Engineer: The target is a ribonuclease domain-containing protein from Serratia: MPPKEMKELHKTVDNIKLNRPAYARDGIEFENSYRISPNSQRLDTGSGPYREWTVKTPGVGNRGTRRIVVDKATGKAYYSHDHYDSFIEIDLSGWK

The starting antibody Fv is: VH: EVQLVQSGAEVKKPGSSVKVSCKASGGTFDDYVISWVRQAPGQGLEWMGGILLSNDKTNYAQKFQGRVTITADESTSTAYMELSSLRSEDTAVYYCARSDSSGNLGALDSWGQGTLVTVSS VL: NFMLTQPHSVSESPGKTVTISCTRSSGSISSDYVYWYQQRPGSAPTTVIYRNSERPSGVPDRFSGSIDSSSNSASLTISGLKTEDEADYYCQSPGYSNNPYVFGGGTKLTVL

Analyst: All the structures and effects here are predicted by models, and none has been tested experimentally.

Engineer: Numbering sequentially along each chain, would you keep or drop the design with light Ser97Gly?

Analyst: Either way; predicted binding hardly shifts. The serine in CDR-L3 rests against target Pro38, while glycine only grazes it, so that contact seems to contribute little. The starting sequence remains the working design.

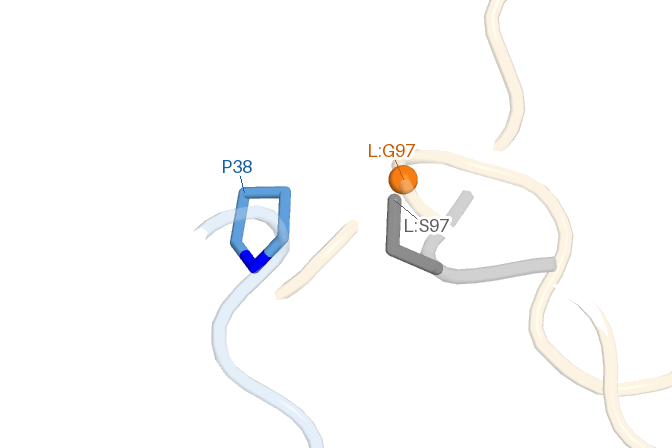
Light Ser97Gly beside target Pro38, with the old side chain in gray, the new in orange and the target in blue. Here and below, any dashes link polar atoms that lie close in one sampled model; the text follows the consensus of the predictions, so the two can differ.

Engineer: What consequence does light Tyr33Lys have for binding?

Analyst: Essentially none is predicted, and the replacement is not carried forward. The CDR-L1 tyrosine hydrogen-bonds to target Glu29 and lies against Glu31. Lysine might seem a natural partner for those acids, but it makes no lasting contact with either.

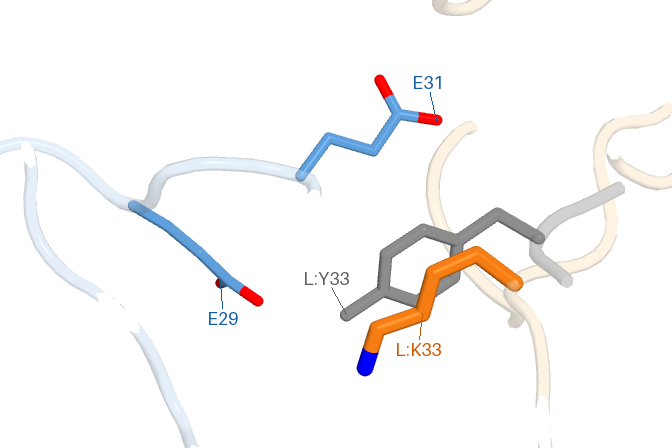
Light Tyr33Lys with target Glu29 and Glu31.

Engineer: What does heavy Ser54Ile do to the strength of the complex?

Analyst: It strengthens it in the predictions, and this becomes the working design. The CDR-H2 serine hydrogen-bonds to target His83, whereas isoleucine lies along the target loop at Asn62, Arg63 and Gly64. Covering that loop with a larger, nonpolar side chain probably outweighs the lost bond. Heavy Lys57 also gains contact with target Ser37, and heavy Asn104 with target Glu31.

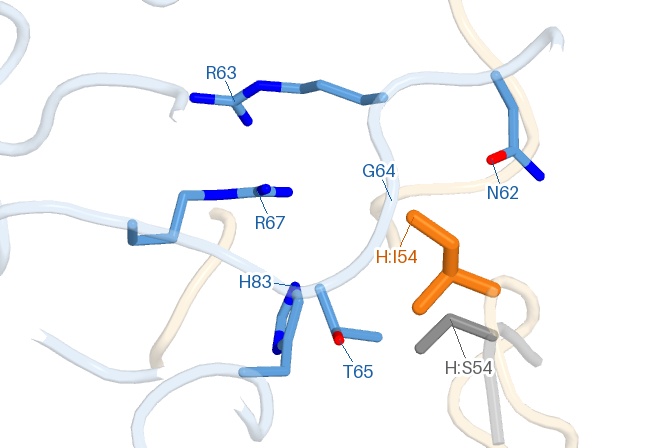
Heavy Ser54Ile with target Asn62 through Thr65, Arg67 and His83.

Engineer: Is binding diminished with light Tyr96Leu?

Analyst: No, it is predicted to stay about the same. Both side chains at this CDR-L3 position rest on target Tyr34, which suggests the contact does not require an aromatic ring. Heavy Ile54 loses touch with target Arg63 at no evident cost. The working design retains tyrosine.

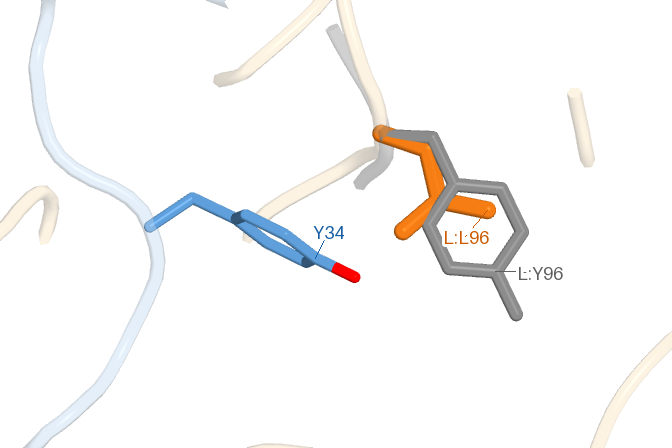
Light Tyr96Leu next to target Tyr34.

Engineer: With heavy Ile54 in place, would you keep or drop light Tyr33Lys?

Analyst: Either way; computed binding is again about level, so tyrosine stays. The contacts from this position to target Glu29 and Glu31 disappear, as do the salt bridge from light Arg51 to target Glu31 and the contact of heavy Ile54 with target Arg63. The contacts do not explain why those losses are tolerated.

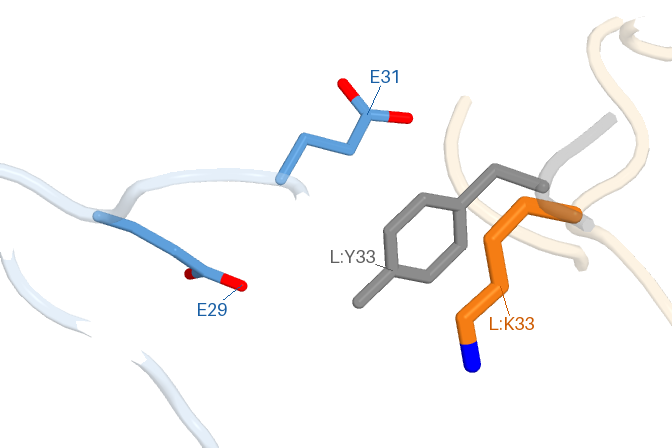
Light Tyr33Lys near target Glu29 and Glu31.

Engineer: What follows from combining light Tyr33His and light Ser97Gly?

Analyst: Predicted binding becomes stronger, and both enter the working design. Histidine stays against target Glu31 and hydrogen-bonds to it, replacing tyrosine's bond to Glu29. Glycine again gives up most of the contact with target Pro38. Since glycine alone is neutral in the starting design, histidine is the likelier contributor, perhaps because its shorter ring suits bonding to target Glu31. No design tests it alone, however.

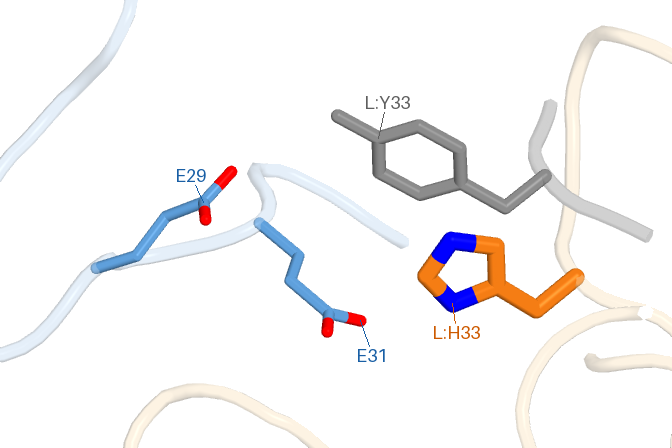
Light Tyr33His with target Glu29 and Glu31.

Engineer: How does heavy Leu105Pro affect the strength of the complex?

Analyst: It is predicted to strengthen it, so proline joins the working design. Just before the replacement, this CDR-H3 leucine only skims target Ser33, Tyr34 and Ile36; proline settles against target Glu31. Its ring restricts the backbone and may hold the loop in a favorable shape.

Elsewhere, heavy Asp31 gains packing with target Arg25, heavy Ser102 meets target Tyr84, and heavy Lys57 hydrogen-bonds to target Ser37. Heavy Asp31 gives up its salt bridge to target Arg67, and heavy Asn104 leaves target Glu31.

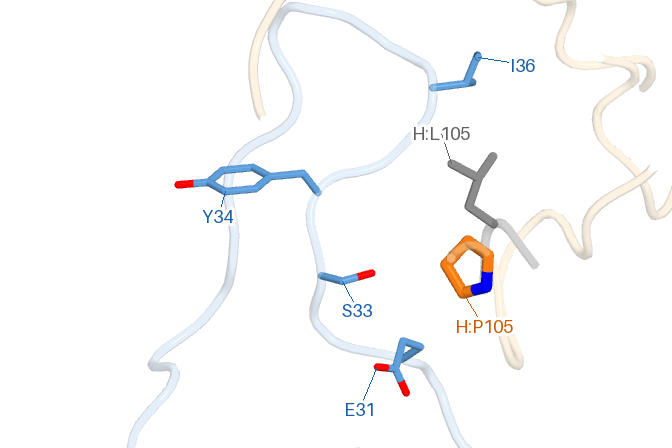
Heavy Leu105Pro with target Glu31, Ser33, Tyr34 and Ile36.

Engineer: Is binding diminished in the heavy Ser102Arg design?

Analyst: Yes, greatly, according to the model, so serine stays. This CDR-H3 serine hydrogen-bonds to target Arg25 and Glu52, pairs backbone to backbone with Glu31, and touches Tyr84. Arginine forms a salt bridge with target Glu52, but loses that hydrogen-bond network and brings a positive charge close to target Arg25. The site appears to suit a small polar group.

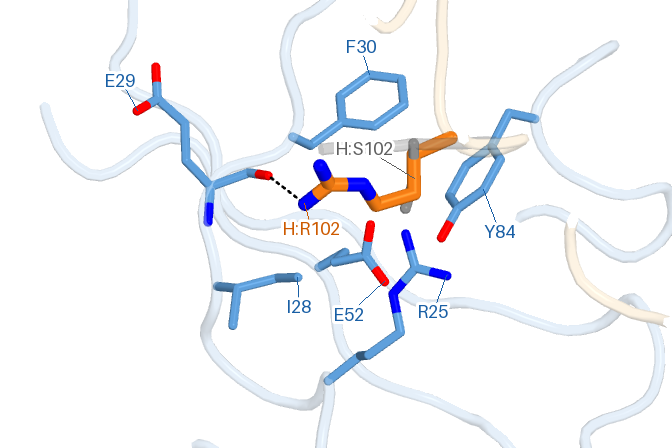
Heavy Ser102Arg among target Arg25, Ile28, Glu29, Phe30, Glu52 and Tyr84.

Engineer: Would you keep or drop heavy Gly50Ile together with heavy Asn59Met?

Analyst: Drop them; predicted binding suffers badly. In CDR-H2, isoleucine presses on target Ile36, which glycine scarcely reaches. Methionine touches target Tyr34 and Ile36, but lacks asparagine's hydrogen bond to the Ile36 backbone and its contact with Pro38.

The binder also shifts: heavy Val33 and Trp47 leave target Ile36, heavy Asp30 loses its bond to target Asn62, and heavy Arg98 approaches the like-charged target Arg25. Crowding is a plausible cause, though the blame cannot be divided between the replacements.

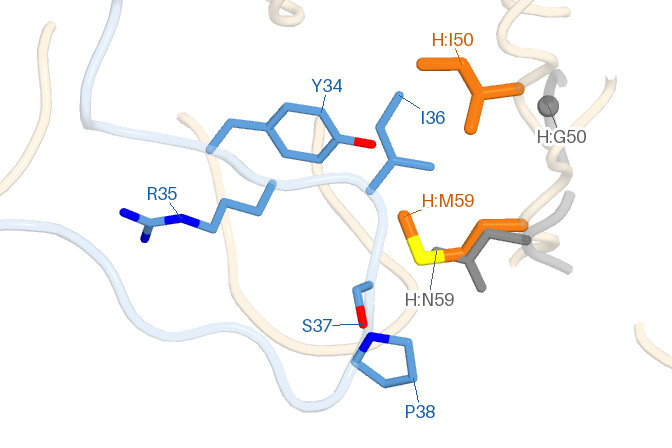
Heavy Gly50Ile and Asn59Met along target Tyr34 through Pro38.

Engineer: What consequence do light Tyr96Arg and light Pro100Ile have as a pair?

Analyst: Modelled binding becomes weaker, and neither is kept. Both CDR-L3 positions retain their target partners, Tyr34 and Ile36 respectively. Arginine adds a hydrogen bond to target Tyr34 but sits near target Arg42. Heavy Val33 and Trp47 again lose target Ile36. Charge repulsion, disturbed packing or both could be responsible.

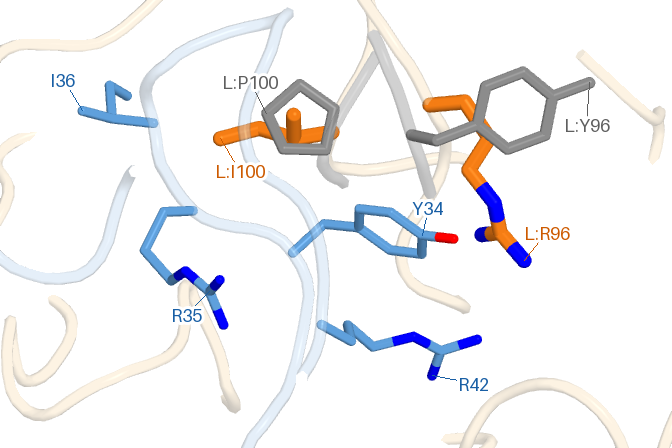
Light Tyr96Arg and Pro100Ile with target Tyr34, Arg35, Ile36 and Arg42.

Engineer: What does heavy Ser101Ile do to the complex?

Analyst: It weakens it sharply in the predictions, so it is dropped. The CDR-H3 serine only brushes target Arg35, His83 and Tyr84. Isoleucine makes fuller contact with the latter two, but heavy Ile54 comes away from target Asn62 and His83. Added bulk here may displace better packing nearby.

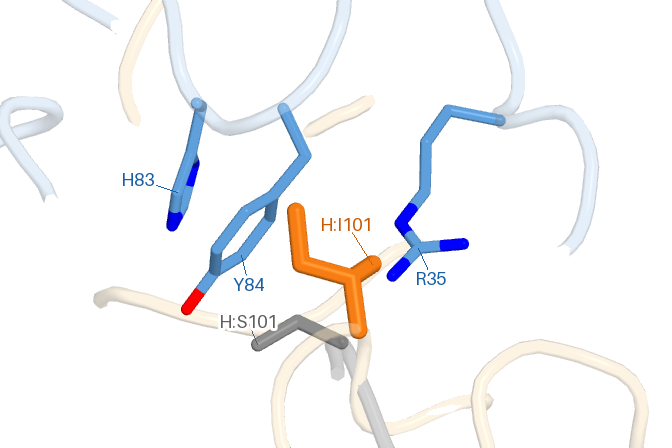
Heavy Ser101Ile with target Arg35, His83 and Tyr84.

Engineer: Does heavy Asp100Gln diminish binding?

Analyst: Yes, the computed loss is large, and aspartate stays. From CDR-H3 it forms a salt bridge with target Arg25, which neutral glutamine hardly contacts. That points to the negative charge as important. Heavy Ile54 also loses target Thr65, and heavy Lys57 its hydrogen bond to target Ser37.

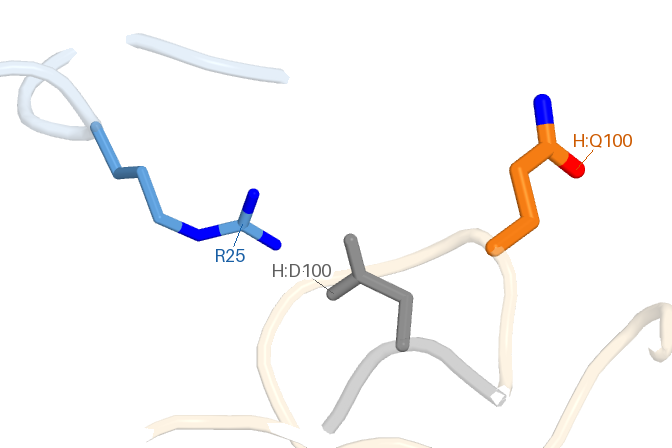
Heavy Asp100Gln beside target Arg25.

Engineer: Would you keep or drop heavy Leu52Tyr?

Analyst: Drop it; binding is expected to suffer greatly. The CDR-H2 leucine sits against target His83. Tyrosine preserves that contact, reaches target Ile36 and hydrogen-bonds to its backbone. Yet heavy Ser102 loses target Tyr84, and heavy Pro105 loses target Glu31, so accommodating the ring may unsettle CDR-H3.

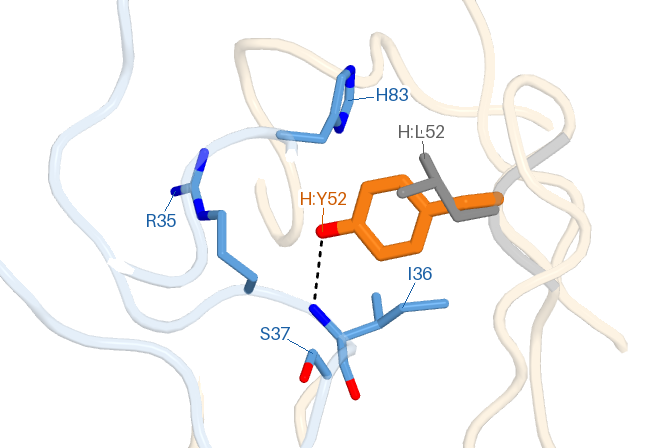
Heavy Leu52Tyr with target Arg35, Ile36, Ser37 and His83.

Engineer: What happens to binding with light Asp32Trp plus light Gly95Phe?

Analyst: It becomes much weaker in the model, and the pair is set aside. In CDR-L1, tryptophan trades aspartate's salt bridge to target Arg42 for packing against Ser33, Tyr34 and Arg42. In CDR-L3, phenylalanine makes only glancing contact with target Tyr34, as glycine does. Heavy Trp47 also loses target Ile36. The missing charge pair is a reasonable suspect, but either bulky ring could contribute.

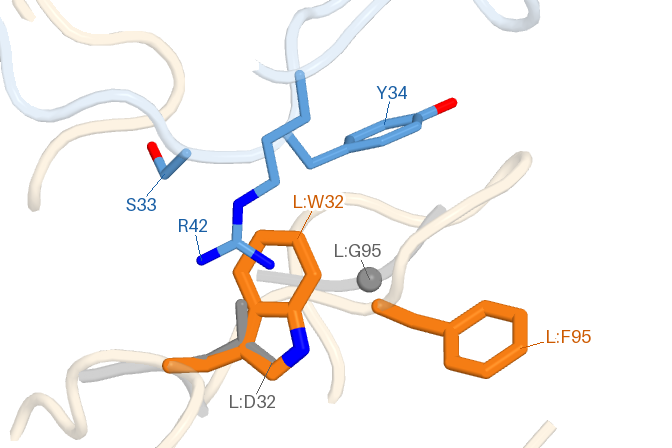
Light Asp32Trp and Gly95Phe with target Ser33, Tyr34 and Arg42.

Engineer: What does heavy Leu52Ile do to the strength of the complex?

Analyst: It is predicted to weaken it, so leucine stays. The side chain now touches target Ile36 instead of His83. Isoleucine has leucine's size and nonpolar character but branches nearer the backbone, which suggests that shape matters here.

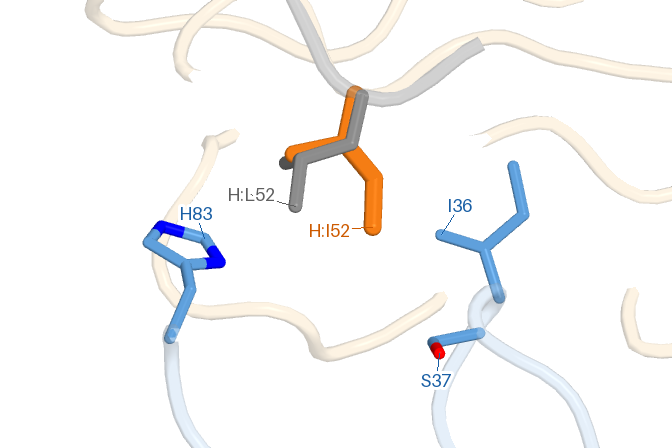
Heavy Leu52Ile with target Ile36, Ser37 and His83.

Engineer: Is binding diminished with heavy Leu52Asn?

Analyst: Yes, predicted binding falls steeply, and the working design is unchanged. Asparagine exchanges leucine's packing against target His83 for a hydrogen bond to it. Heavy Lys57 loses target Ser37, and heavy Pro105 loses target Glu31. The new bond may not repay the cost of taking an amide out of water.

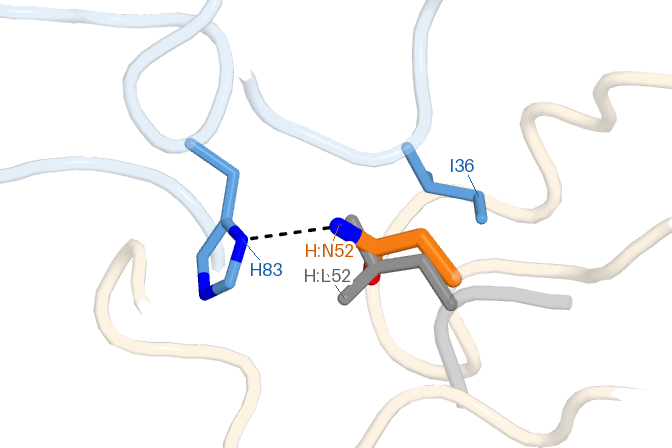
Heavy Leu52Asn with target Ile36 and His83.

Engineer: Would you keep or drop heavy Leu52Trp?

Analyst: Drop it; modelled binding is far weaker. Tryptophan leans on target Ile36 in place of His83, and heavy Lys57 no longer packs against target Ser37. Taken with tyrosine, isoleucine and asparagine, this suggests the position needs leucine's combination of moderate size, shape and nonpolar surface.

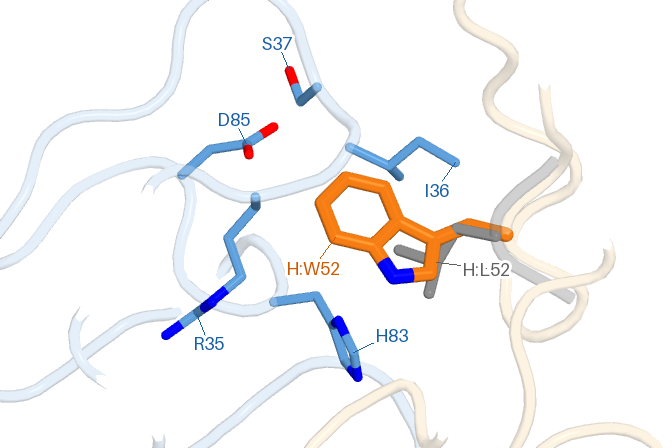
Heavy Leu52Trp with target Arg35, Ile36, Ser37, His83 and Asp85.

Engineer: Which design ranks best overall?

Analyst: The one carrying heavy Ser54Ile and Leu105Pro with light Tyr33His and Ser97Gly. It is predicted to bind far better than the start, and its interface is modelled with confidence. Its sequence is: VH: EVQLVQSGAEVKKPGSSVKVSCKASGGTFDDYVISWVRQAPGQGLEWMGGILLINDKTNYAQKFQGRVTITADESTSTAYMELSSLRSEDTAVYYCARSDSSGNPGALDSWGQGTLVTVSS VL: NFMLTQPHSVSESPGKTVTISCTRSSGSISSDHVYWYQQRPGSAPTTVIYRNSERPSGVPDRFSGSIDSSSNSASLTISGLKTEDEADYYCQSPGYGNNPYVFGGGTKLTVL

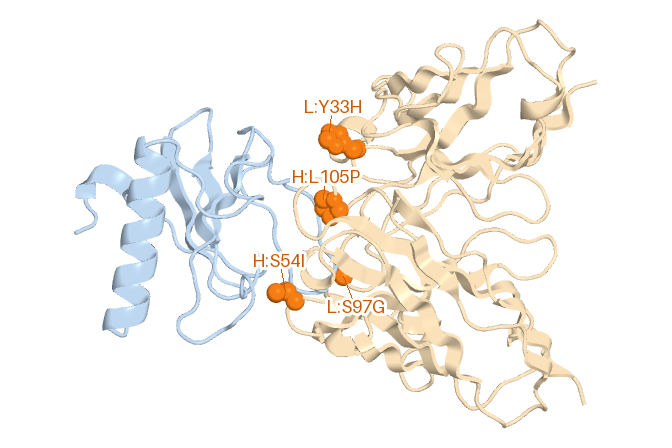
The whole complex, with the target in pale blue, the binder in pale orange and side chains that differ from the start as orange spheres.

Engineer: What does this target want from a binder?

Analyst: The predictions favor acidic side chains facing its arginines: heavy Asp100 at target Arg25, heavy Asp31 at target Arg25 and Arg63, and light Asp32 at target Arg42. Of these, only heavy Asp100 is probed alone.

They also favor well-fitted nonpolar residues in CDR-H2, with heavy Leu52 on target His83 and heavy Ile54 along the target loop from Asn62 to Thr65. CDR-H3 does best with small serines at heavy 101 and 102, the latter supplying hydrogen bonds, and proline at heavy 105 against target Glu31. Light His33 bonds to that same glutamate and is favored in company with light Gly97. Target Ile36 is already enclosed by heavy Val33, Trp47 and Asn59 and light Pro100, an arrangement that seems worth preserving.

The predictions argue against adding bulk around target Ile36 or at heavy 101 and 102, placing positive charge beside the target's arginines, and giving up salt bridges to them. A new contact is best judged together with the neighboring contacts it costs.